# Side-chain changes in a minibinder for an Hpt domain-containing protein

Our target is an Hpt domain-containing protein from Alphaproteobacteria.

Target sequence: MAKHEVIQPRNKLREMLGGAKGLDAGAMAKAETAALRMQERTDFTAQAQTSLRRLQAAYARTQHGADSALIGEIFEIAHDMRGEGGSFGFPLVTQIGDILCKYLNKLARPEDIDITVLKLHIDALQAVINQKLKGEGDDIARQVVQGLSTLALGR

Starting binder: MSRRERRRERERELREIREDLQAFAELIREVQENYDPNSPQVREVLDKYKFYYRVGYRLYKELQ

Folding the sequences together gives this model.
């Protein structure tokens, strides 16, 4: 009973173009398949690099004092990276983002943020993203994550 | 993994990226030939697949 075609044909191009007038169905299918492969190869990295640049800019702003709006901005970036890492096979990004989110939630006041702890999270994220460490990483990567957990959360 | 296995894997990946680039270029060409490039929907499609082409080309060059 549960067996029927569950996967709909890929026709996002048809939707975007108001129908597939004058387009070869084979060319559309090939391009949509290629796009999925390209997304698997690169979309997370581009998104992660953008999120990392946003974190670095926010870090620079903490040099002039942190307020609730800035802490909220940093939290939202880390929260987004946490979700994106899990979806694209970068659990180290998820783990670092999660630790940073928890650290920010523990702050009694925005000005209590330890900007060295924030910098260390950003550097770890940069290393993971630049080295394209998919999966759980090696023992060194796991030690870095544990060190961040200890510094940020006392664990 | 042996040197031979690493070389075969790299060559396979290069071939896949090249096929994907060809698919992107073919679609871009057909959309440009058959649709009004001033349509916002058509421009969105073209921008999206041109982005994929640029990304794939960069990866191809890096992997060579």
């Amino acid at each position: 009973m549960a067996k029927h075609e569950v996967i709909q044909p890929r026709n996002k191009l048809r939707e975007m173009l108001g129908g597939a007038k004058g387009l070869d169905a084979g060319a559309m299918a090939k391009a949509e398949t290629a796009a999925l492969r390209m997304q698997e190869r690169t979309d997370f990295t581009a998104q992660a690099q953008t999120s990392l640049r946003r974190l670095q800019a926010a870090y620079a702003r903490t040099q002039h004092g942190a307020d609730s709006a800035l802490i909220g901005e940093i939290f939202e970036i880390a929260h987004d990276m946490r979700g994106e890492g899990g979806s694209f096979g970068f659990p180290l990004v998820t783990q670092i983002g999660d630790i940073l989110c928890k650290y920010l939630n523990k702050l009694a006041r925005p000005e209590d943020i330890d900007i060295t702890v924030l910098k260390l999270h950003i550097d770890a994220l940069q290393a993971v993203i630049n080295q394209k460490l998919k999966g759980e990483g090696d023992d060194i990567a796991r030690q870095v994550v544990q060190g961040l957990s200890t510094l940020a959360l006392g664990r | 993994m042996s040197r031979r296995e690493r070389r075969r894997e790299r060559e396979r990946e290069l071939r896949e990226i090249r096929e994907d680039l060809q698919a992107f270029a073919e679609l871009i060409r057909e959309v440009q030939e058959n649709y009004d490039p001033n349509s916002p929907q058509v421009r969105e499609v073209l921008d999206k697949y041109k982005f994929y082409y640029r990304v794939g080309y960069r990866l191809y060059k890096e992997l060579q």

Every structure and binding effect we discuss comes from computation, and none has been measured.

## Y52F

We begin with Y52F, on the binder's second helix, and by the model this mutant is about as likely to bind as our reference, the starting design. Tyr52 rests against the target's Ala35, Met38 and Gln39, and hydrogen-bonds to Gln39. Phenylalanine keeps the packing but has no hydroxyl for the bond, and a few first-helix contacts also slip away. The hydroxyl seems dispensable here, though we keep tyrosine.

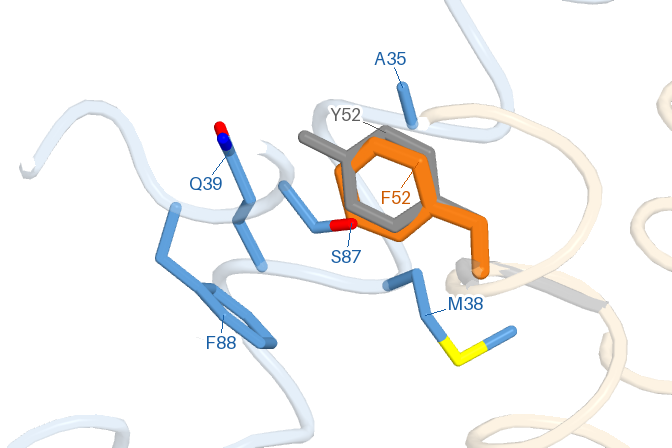
Y52F near the target's Ala35, Met38 and Gln39, with the old side chain in gray, the new one in orange and target residues in blue. Only one of the repeated predictions is pictured each time, with dashes for its possible hydrogen bonds; the text follows the consensus of the predictions, so the two can differ.

## E44R

Next, E44R reverses a charge on the same helix, with little predicted effect on the stability of the complex. Glu44 lies against the target's Met16, whereas arginine finds no lasting partner. That contact apparently counts for little, and the reference stands.

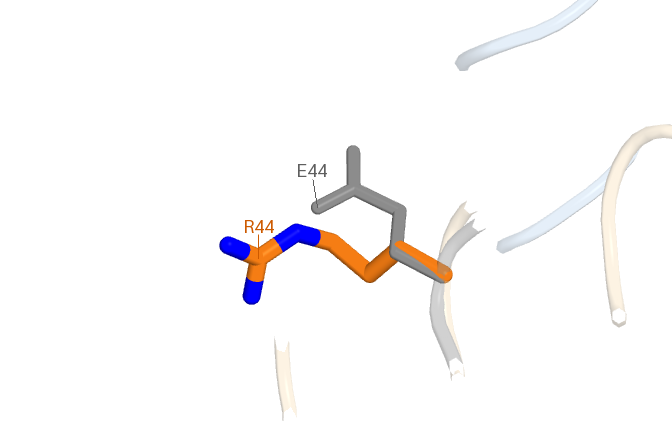
The E44R change, with no target residue near enough to be drawn.

## E30R

On the first helix, E30R leaves the modelled likelihood of binding about where it was. Glu30 hydrogen-bonds to the backbone of the target's Asp24, but also brings two negative charges together. Arginine forms a salt bridge with Asp24 and touches the target's Leu23 and Ala27. Meanwhile, the binder's Glu26, Leu27 and Val31 each give up some packing. We keep glutamate.

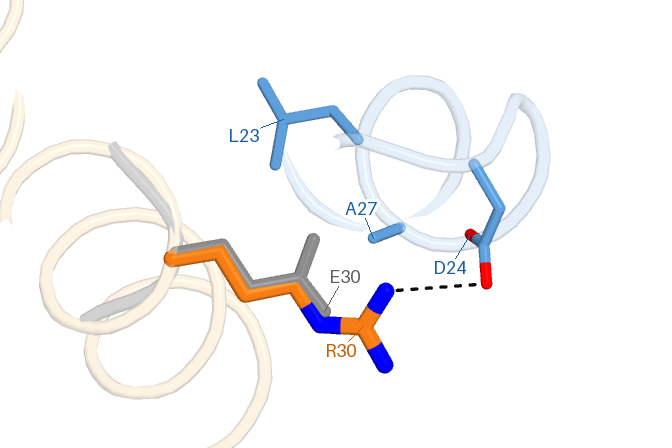
E30R beside the target's Leu23, Asp24 and Ala27.

## V42A

Trimming a second-helix side chain with V42A is predicted to be neutral. Valine and alanine both only graze the target's Leu17. Elsewhere, the binder's Phe51 meets the target's Ser87, while Glu30 and Val31 lose their hold on the target's loop. The change is not carried forward.

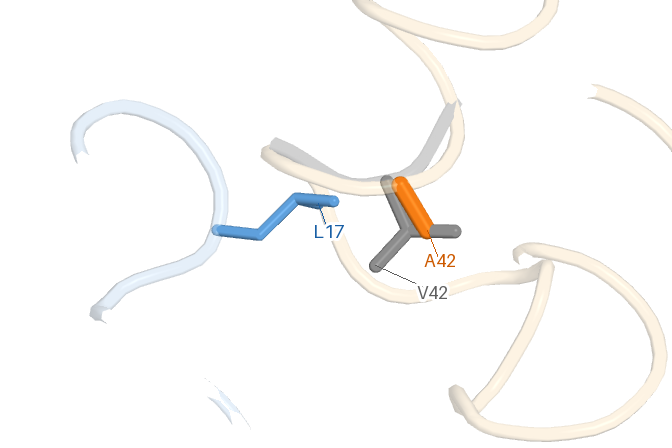
V42A near the target's Leu17.

## E30K

The E30K mutant is, by the model, no more or less likely to bind than the reference. Lysine trades the backbone hydrogen bond for a salt bridge with the target's Asp24 and leans on Leu23. This time the neighboring contacts survive, so their loss is an unlikely explanation for arginine's lack of benefit. Perhaps water screens this charge pair enough that it matters little. Glu30 stays.

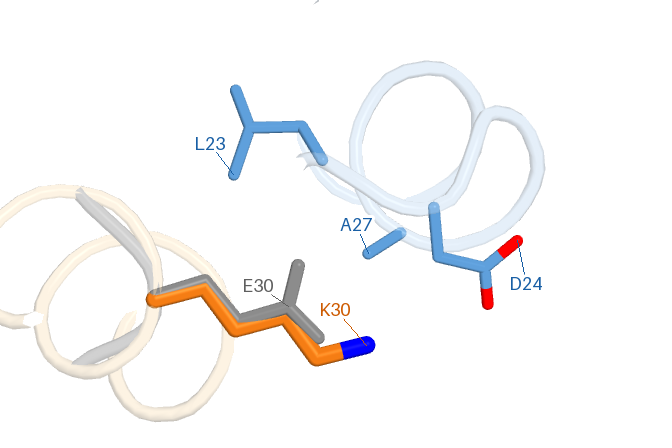
E30K with the target's Leu23, Asp24 and Ala27.

## E30H

With E30H, the predicted stability is again essentially unchanged. Histidine touches the target's Leu23 and ends both the hydrogen bond and the repulsion with Asp24, while the binder's Glu26 and Val31 lose contacts. Acidic, basic and largely neutral side chains have now fared alike, suggesting a tolerant position. We retain the reference.

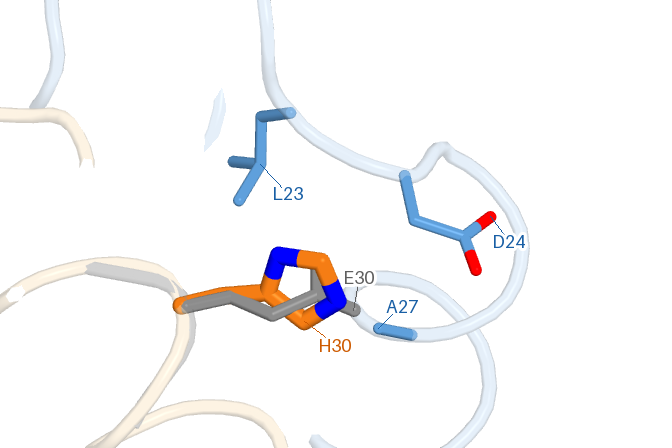
E30H alongside the target's Leu23, Asp24 and Ala27.

## F51H

Back on the second helix, F51H is predicted neither to stabilize nor to destabilize the complex appreciably. Phe51 has no consistent contact with the target. Histidine reaches the target's Glu84, Ser87 and Phe88, and the binder's Tyr52 gains a hydrogen bond to the Ser87 backbone. Added contacts evidently need not make a better design, and we leave this change behind.

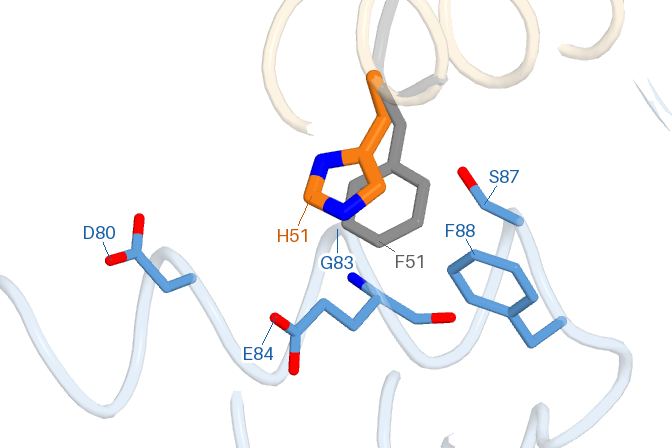
F51H facing the target's Gly83, Glu84, Ser87 and Phe88.

## V42I

Enlarging the side chain with V42I makes no real difference to predicted binding. Isoleucine, like valine, only brushes the target's Leu17. The binder's Asn34 replaces Val31 against the target's Leu23, and Phe51 touches the target's Ser87. Position 42 seems indifferent to modest differences in size, and valine remains.

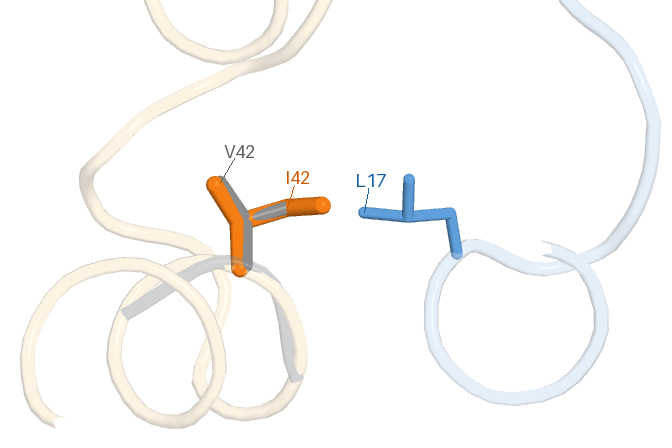
V42I next to the target's Leu17.

## D20Y

Now take D20Y, on the first helix: this mutant is far less likely to bind, by the model. Asp20 sits against the target's Ala34 and forms salt bridges with Arg37 and Arg41. Tyrosine is bulkier and uncharged, so it cannot balance those arginines. The mutant cannot be placed reliably on the target, so we have no new contacts to interpret, but the missing charge is a plausible cause. We keep Asp20.

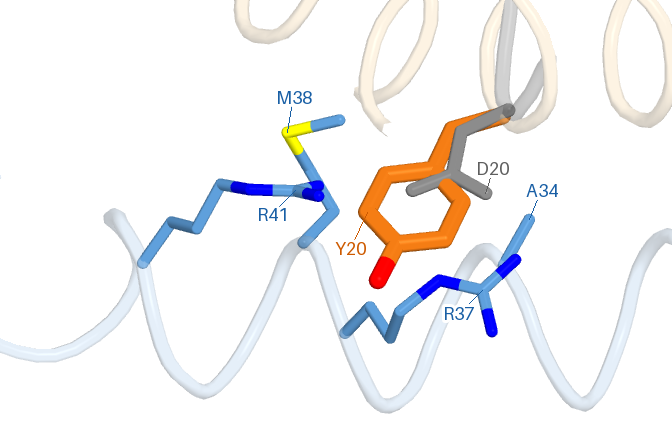
The D20Y mutant laid onto the reference pose, near the target's Ala34, Arg37, Met38 and Arg41.

## F51T

The second-helix change F51T is predicted to stabilize the complex greatly. Where phenylalanine had no steady partner, threonine settles against the target's helix at Gly83, Glu84 and Ser87. The binder's Lys48 gains a backbone hydrogen bond to Ser87, and Tyr52 both touches that serine and bonds to its backbone. In exchange, Tyr52 loses packing with the target's Gln39, and Val55 with the target's Met38.

Why threonine and not histidine? Both bring the new Tyr52 bond, so that alone is unlikely to be the answer. Only threonine adds the Gly83 contact and the Lys48 bond. Glycine leaves a helix backbone exposed, and a compact side chain may allow a closer approach than either ring does. This mutant becomes the reference.

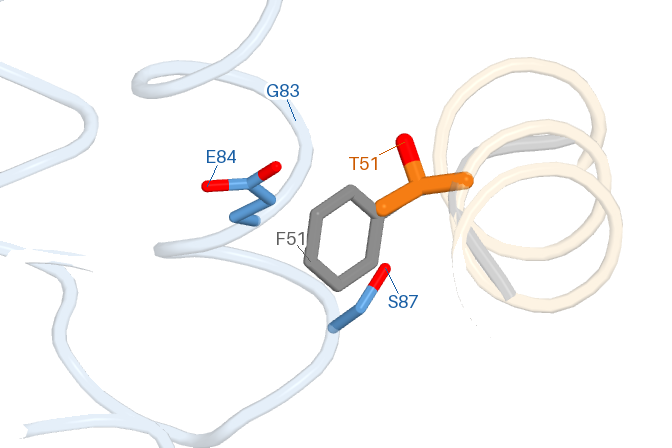
F51T against the target's Gly83, Glu84 and Ser87.

## D20Y with Thr51 in place

Repeated on the new reference, D20Y is predicted to destabilize the complex, plainly though less severely than before. Tyrosine lies across the target's Ala34, Arg37 and Met38, without aspartate's salt bridges. The binder's Val55 takes over from Tyr52 against Met38, and Leu59 leaves the target's Arg41. Ring packing appears to be a poor substitute for charge pairing here, so Asp20 stays.

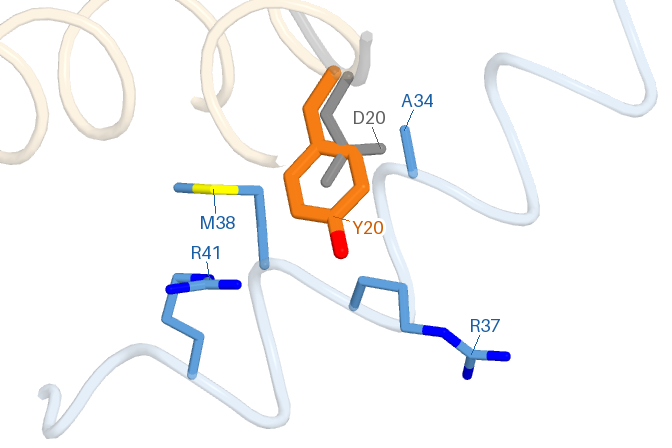
D20Y among the target's Ala34, Arg37, Met38 and Arg41.

## E19V

One position earlier, E19V gives a mutant about as likely to bind as the reference, by the model. Glu19 only skims the target's Arg37, as does valine, and a salt bridge appears elsewhere, between the binder's Asp47 and the target's Arg82. This acid seems much less important than its neighbor Asp20. The reference is unchanged.

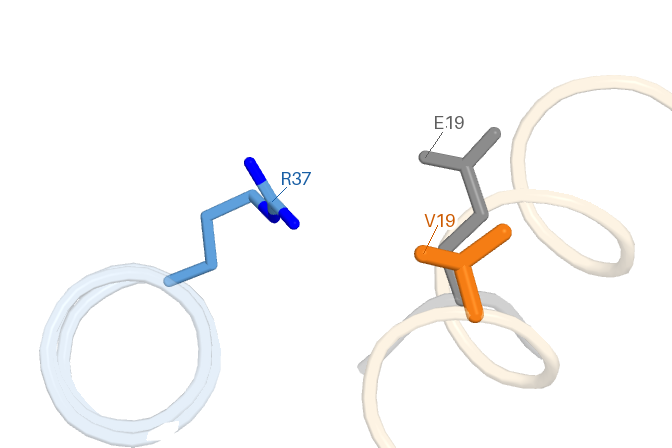
E19V near the target's Arg37.

## V55A

Shortening a second-helix residue with V55A makes the binder less likely to bind, by the model. In the reference, Val55 presses against the target's Phe88. Alanine touches the target's Met38 instead, and the binder's Arg54 loses its salt bridge to the target's Glu84. Valine's branched side chain probably fills space beside the aromatic ring and helps hold this stretch of helix in place. We keep it.

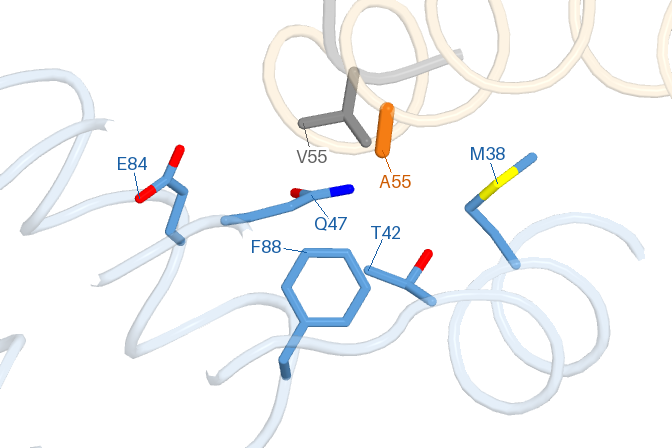
V55A with the target's Met38, Thr42, Gln47, Glu84 and Phe88.

## E26L

Predicted binding holds level with E26L, on the first helix. Glu26 touches the target's Ala27 and forms a salt bridge with Lys30, but also sits near the like-charged Asp24. Leucine keeps only the Ala27 contact. Losing an attraction and a repulsion together may roughly cancel out, and we stay with glutamate.

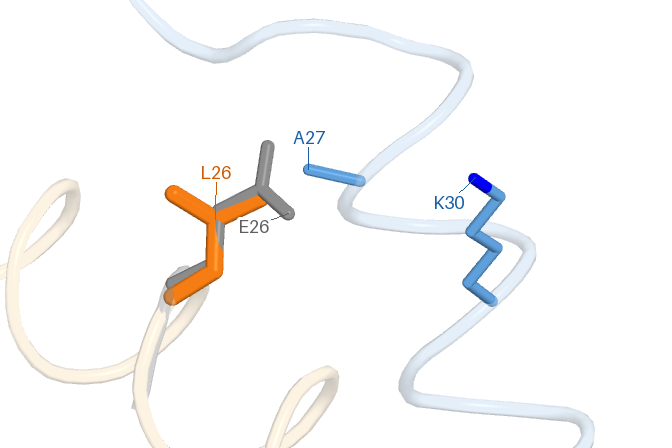
E26L beside the target's Ala27 and Lys30.

## L59Q

Near the end of the second helix, L59Q is predicted to stabilize the complex by a clear margin. Leucine lies along the target's Arg41. Glutamine preserves that contact and adds a hydrogen bond to the target's Thr42, a loop residue. The binder's Asp20 also gains packing with the target's Arg37, and Val55 with the target's Gln47. An amide plausibly suits these polar surroundings better than a pure hydrocarbon does. The reference now carries F51T/L59Q.

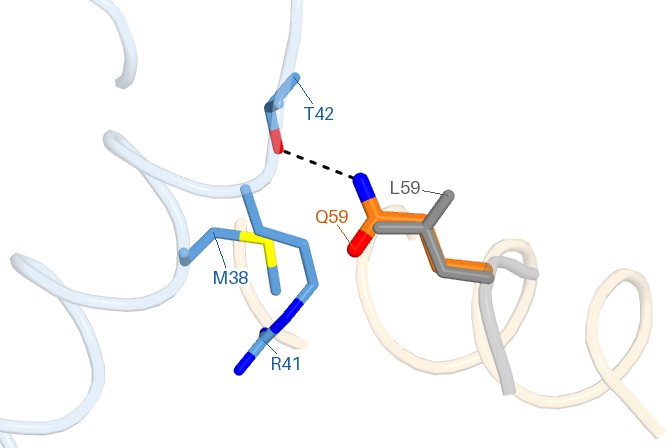
L59Q near the target's Met38, Arg41 and Thr42.

## R58K

Next door, R58K has no appreciable effect on the modelled chance of binding. Arg58 hydrogen-bonds to the target's Gln47 and forms a salt bridge with Glu84. Lysine keeps the charge but makes no persistent contact. The contacts do not explain why this costs so little, and we retain arginine.

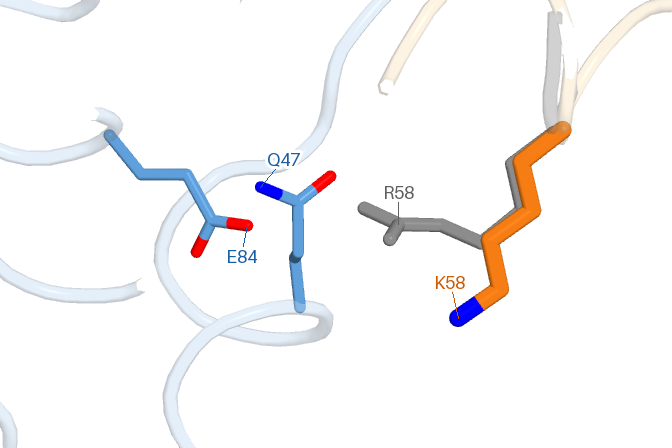
R58K with the target's Gln47 and Glu84.

## E44R with Thr51 and Gln59 in place

On this reference, E44R is once more predicted to leave the complex about as stable. As before, glutamate touches the target's Met16 and arginine finds nothing to hold. Seeing this in two backgrounds strengthens the inference that the contact is dispensable. The change is not adopted.

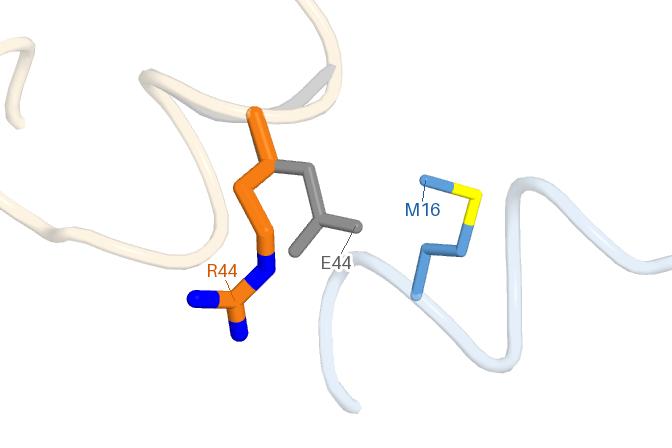
E44R near the target's Met16.

## L27F

By the model, the first-helix mutant L27F is about as likely to bind as the reference. Leu27 nestles among the target's Leu13, Met28 and Ala31. Phenylalanine keeps these partners and reaches the target's Leu23, but the binder's Val45 loses contact with Leu13. The hydrophobic patch seems to accept a ring without rewarding it, so leucine stays.

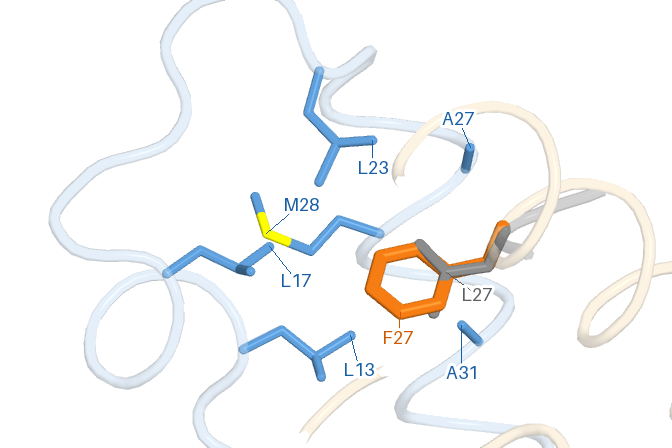
L27F among the target's Leu13, Leu17, Leu23, Ala27, Met28 and Ala31.

## The resulting design

The best design overall is F51T/L59Q. It is far more likely to bind than the starting design, by the model, and its interface is predicted with confidence.

Final binder: MSRRERRRERERELREIREDLQAFAELIREVQENYDPNSPQVREVLDKYKTYYRVGYRQYKELQ

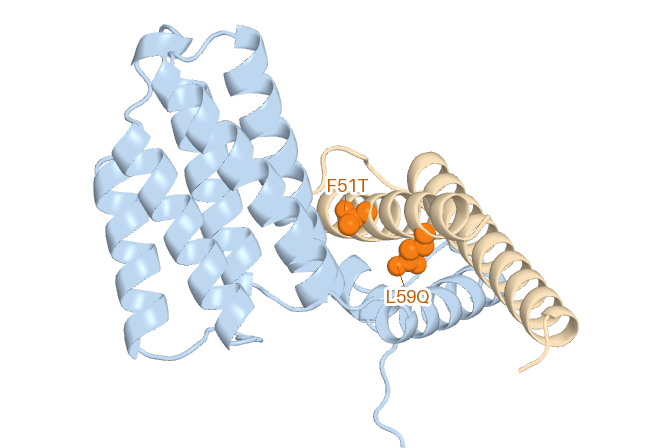
The whole final complex, with the target in pale blue, the binder in pale orange and the side chains that differ from the start as orange spheres.

## What this target wants from a binder

The predictions favor a particular kind of side chain at four binder positions. Position 20 calls for an acid facing the target's Arg37 and Arg41. Position 51 does best with compact threonine against the target's Gly83, Glu84 and Ser87. Position 55 prefers a hydrophobic residue with valine's reach toward the target's Phe88. At position 59, glutamine can lie along the target's Arg41 and hydrogen-bond to Thr42.

Alongside these, the binder's Phe24, Leu27, Val31, Tyr35, Val45, Tyr49 and Tyr52 cover a largely hydrophobic target surface that includes Leu13, Leu17, Leu23, Ala31, Ala35 and Met38. The binder's Arg54 pairs with the target's Asp80 and Glu84. Of this group only positions 27 and 52 were varied, and both tolerate phenylalanine, so the importance of the rest is inferred from their contacts.

The predictions argue against tyrosine at binder position 20, alanine at 55, and either ring tried at 51. The changes at 19, 26, 30, 42, 44 and 58 make little computed difference, even when a salt bridge is made or broken. What the model favors is keeping the acid beside the target's arginines and fitting the second helix closely against the target's Gly83 to Phe88 stretch.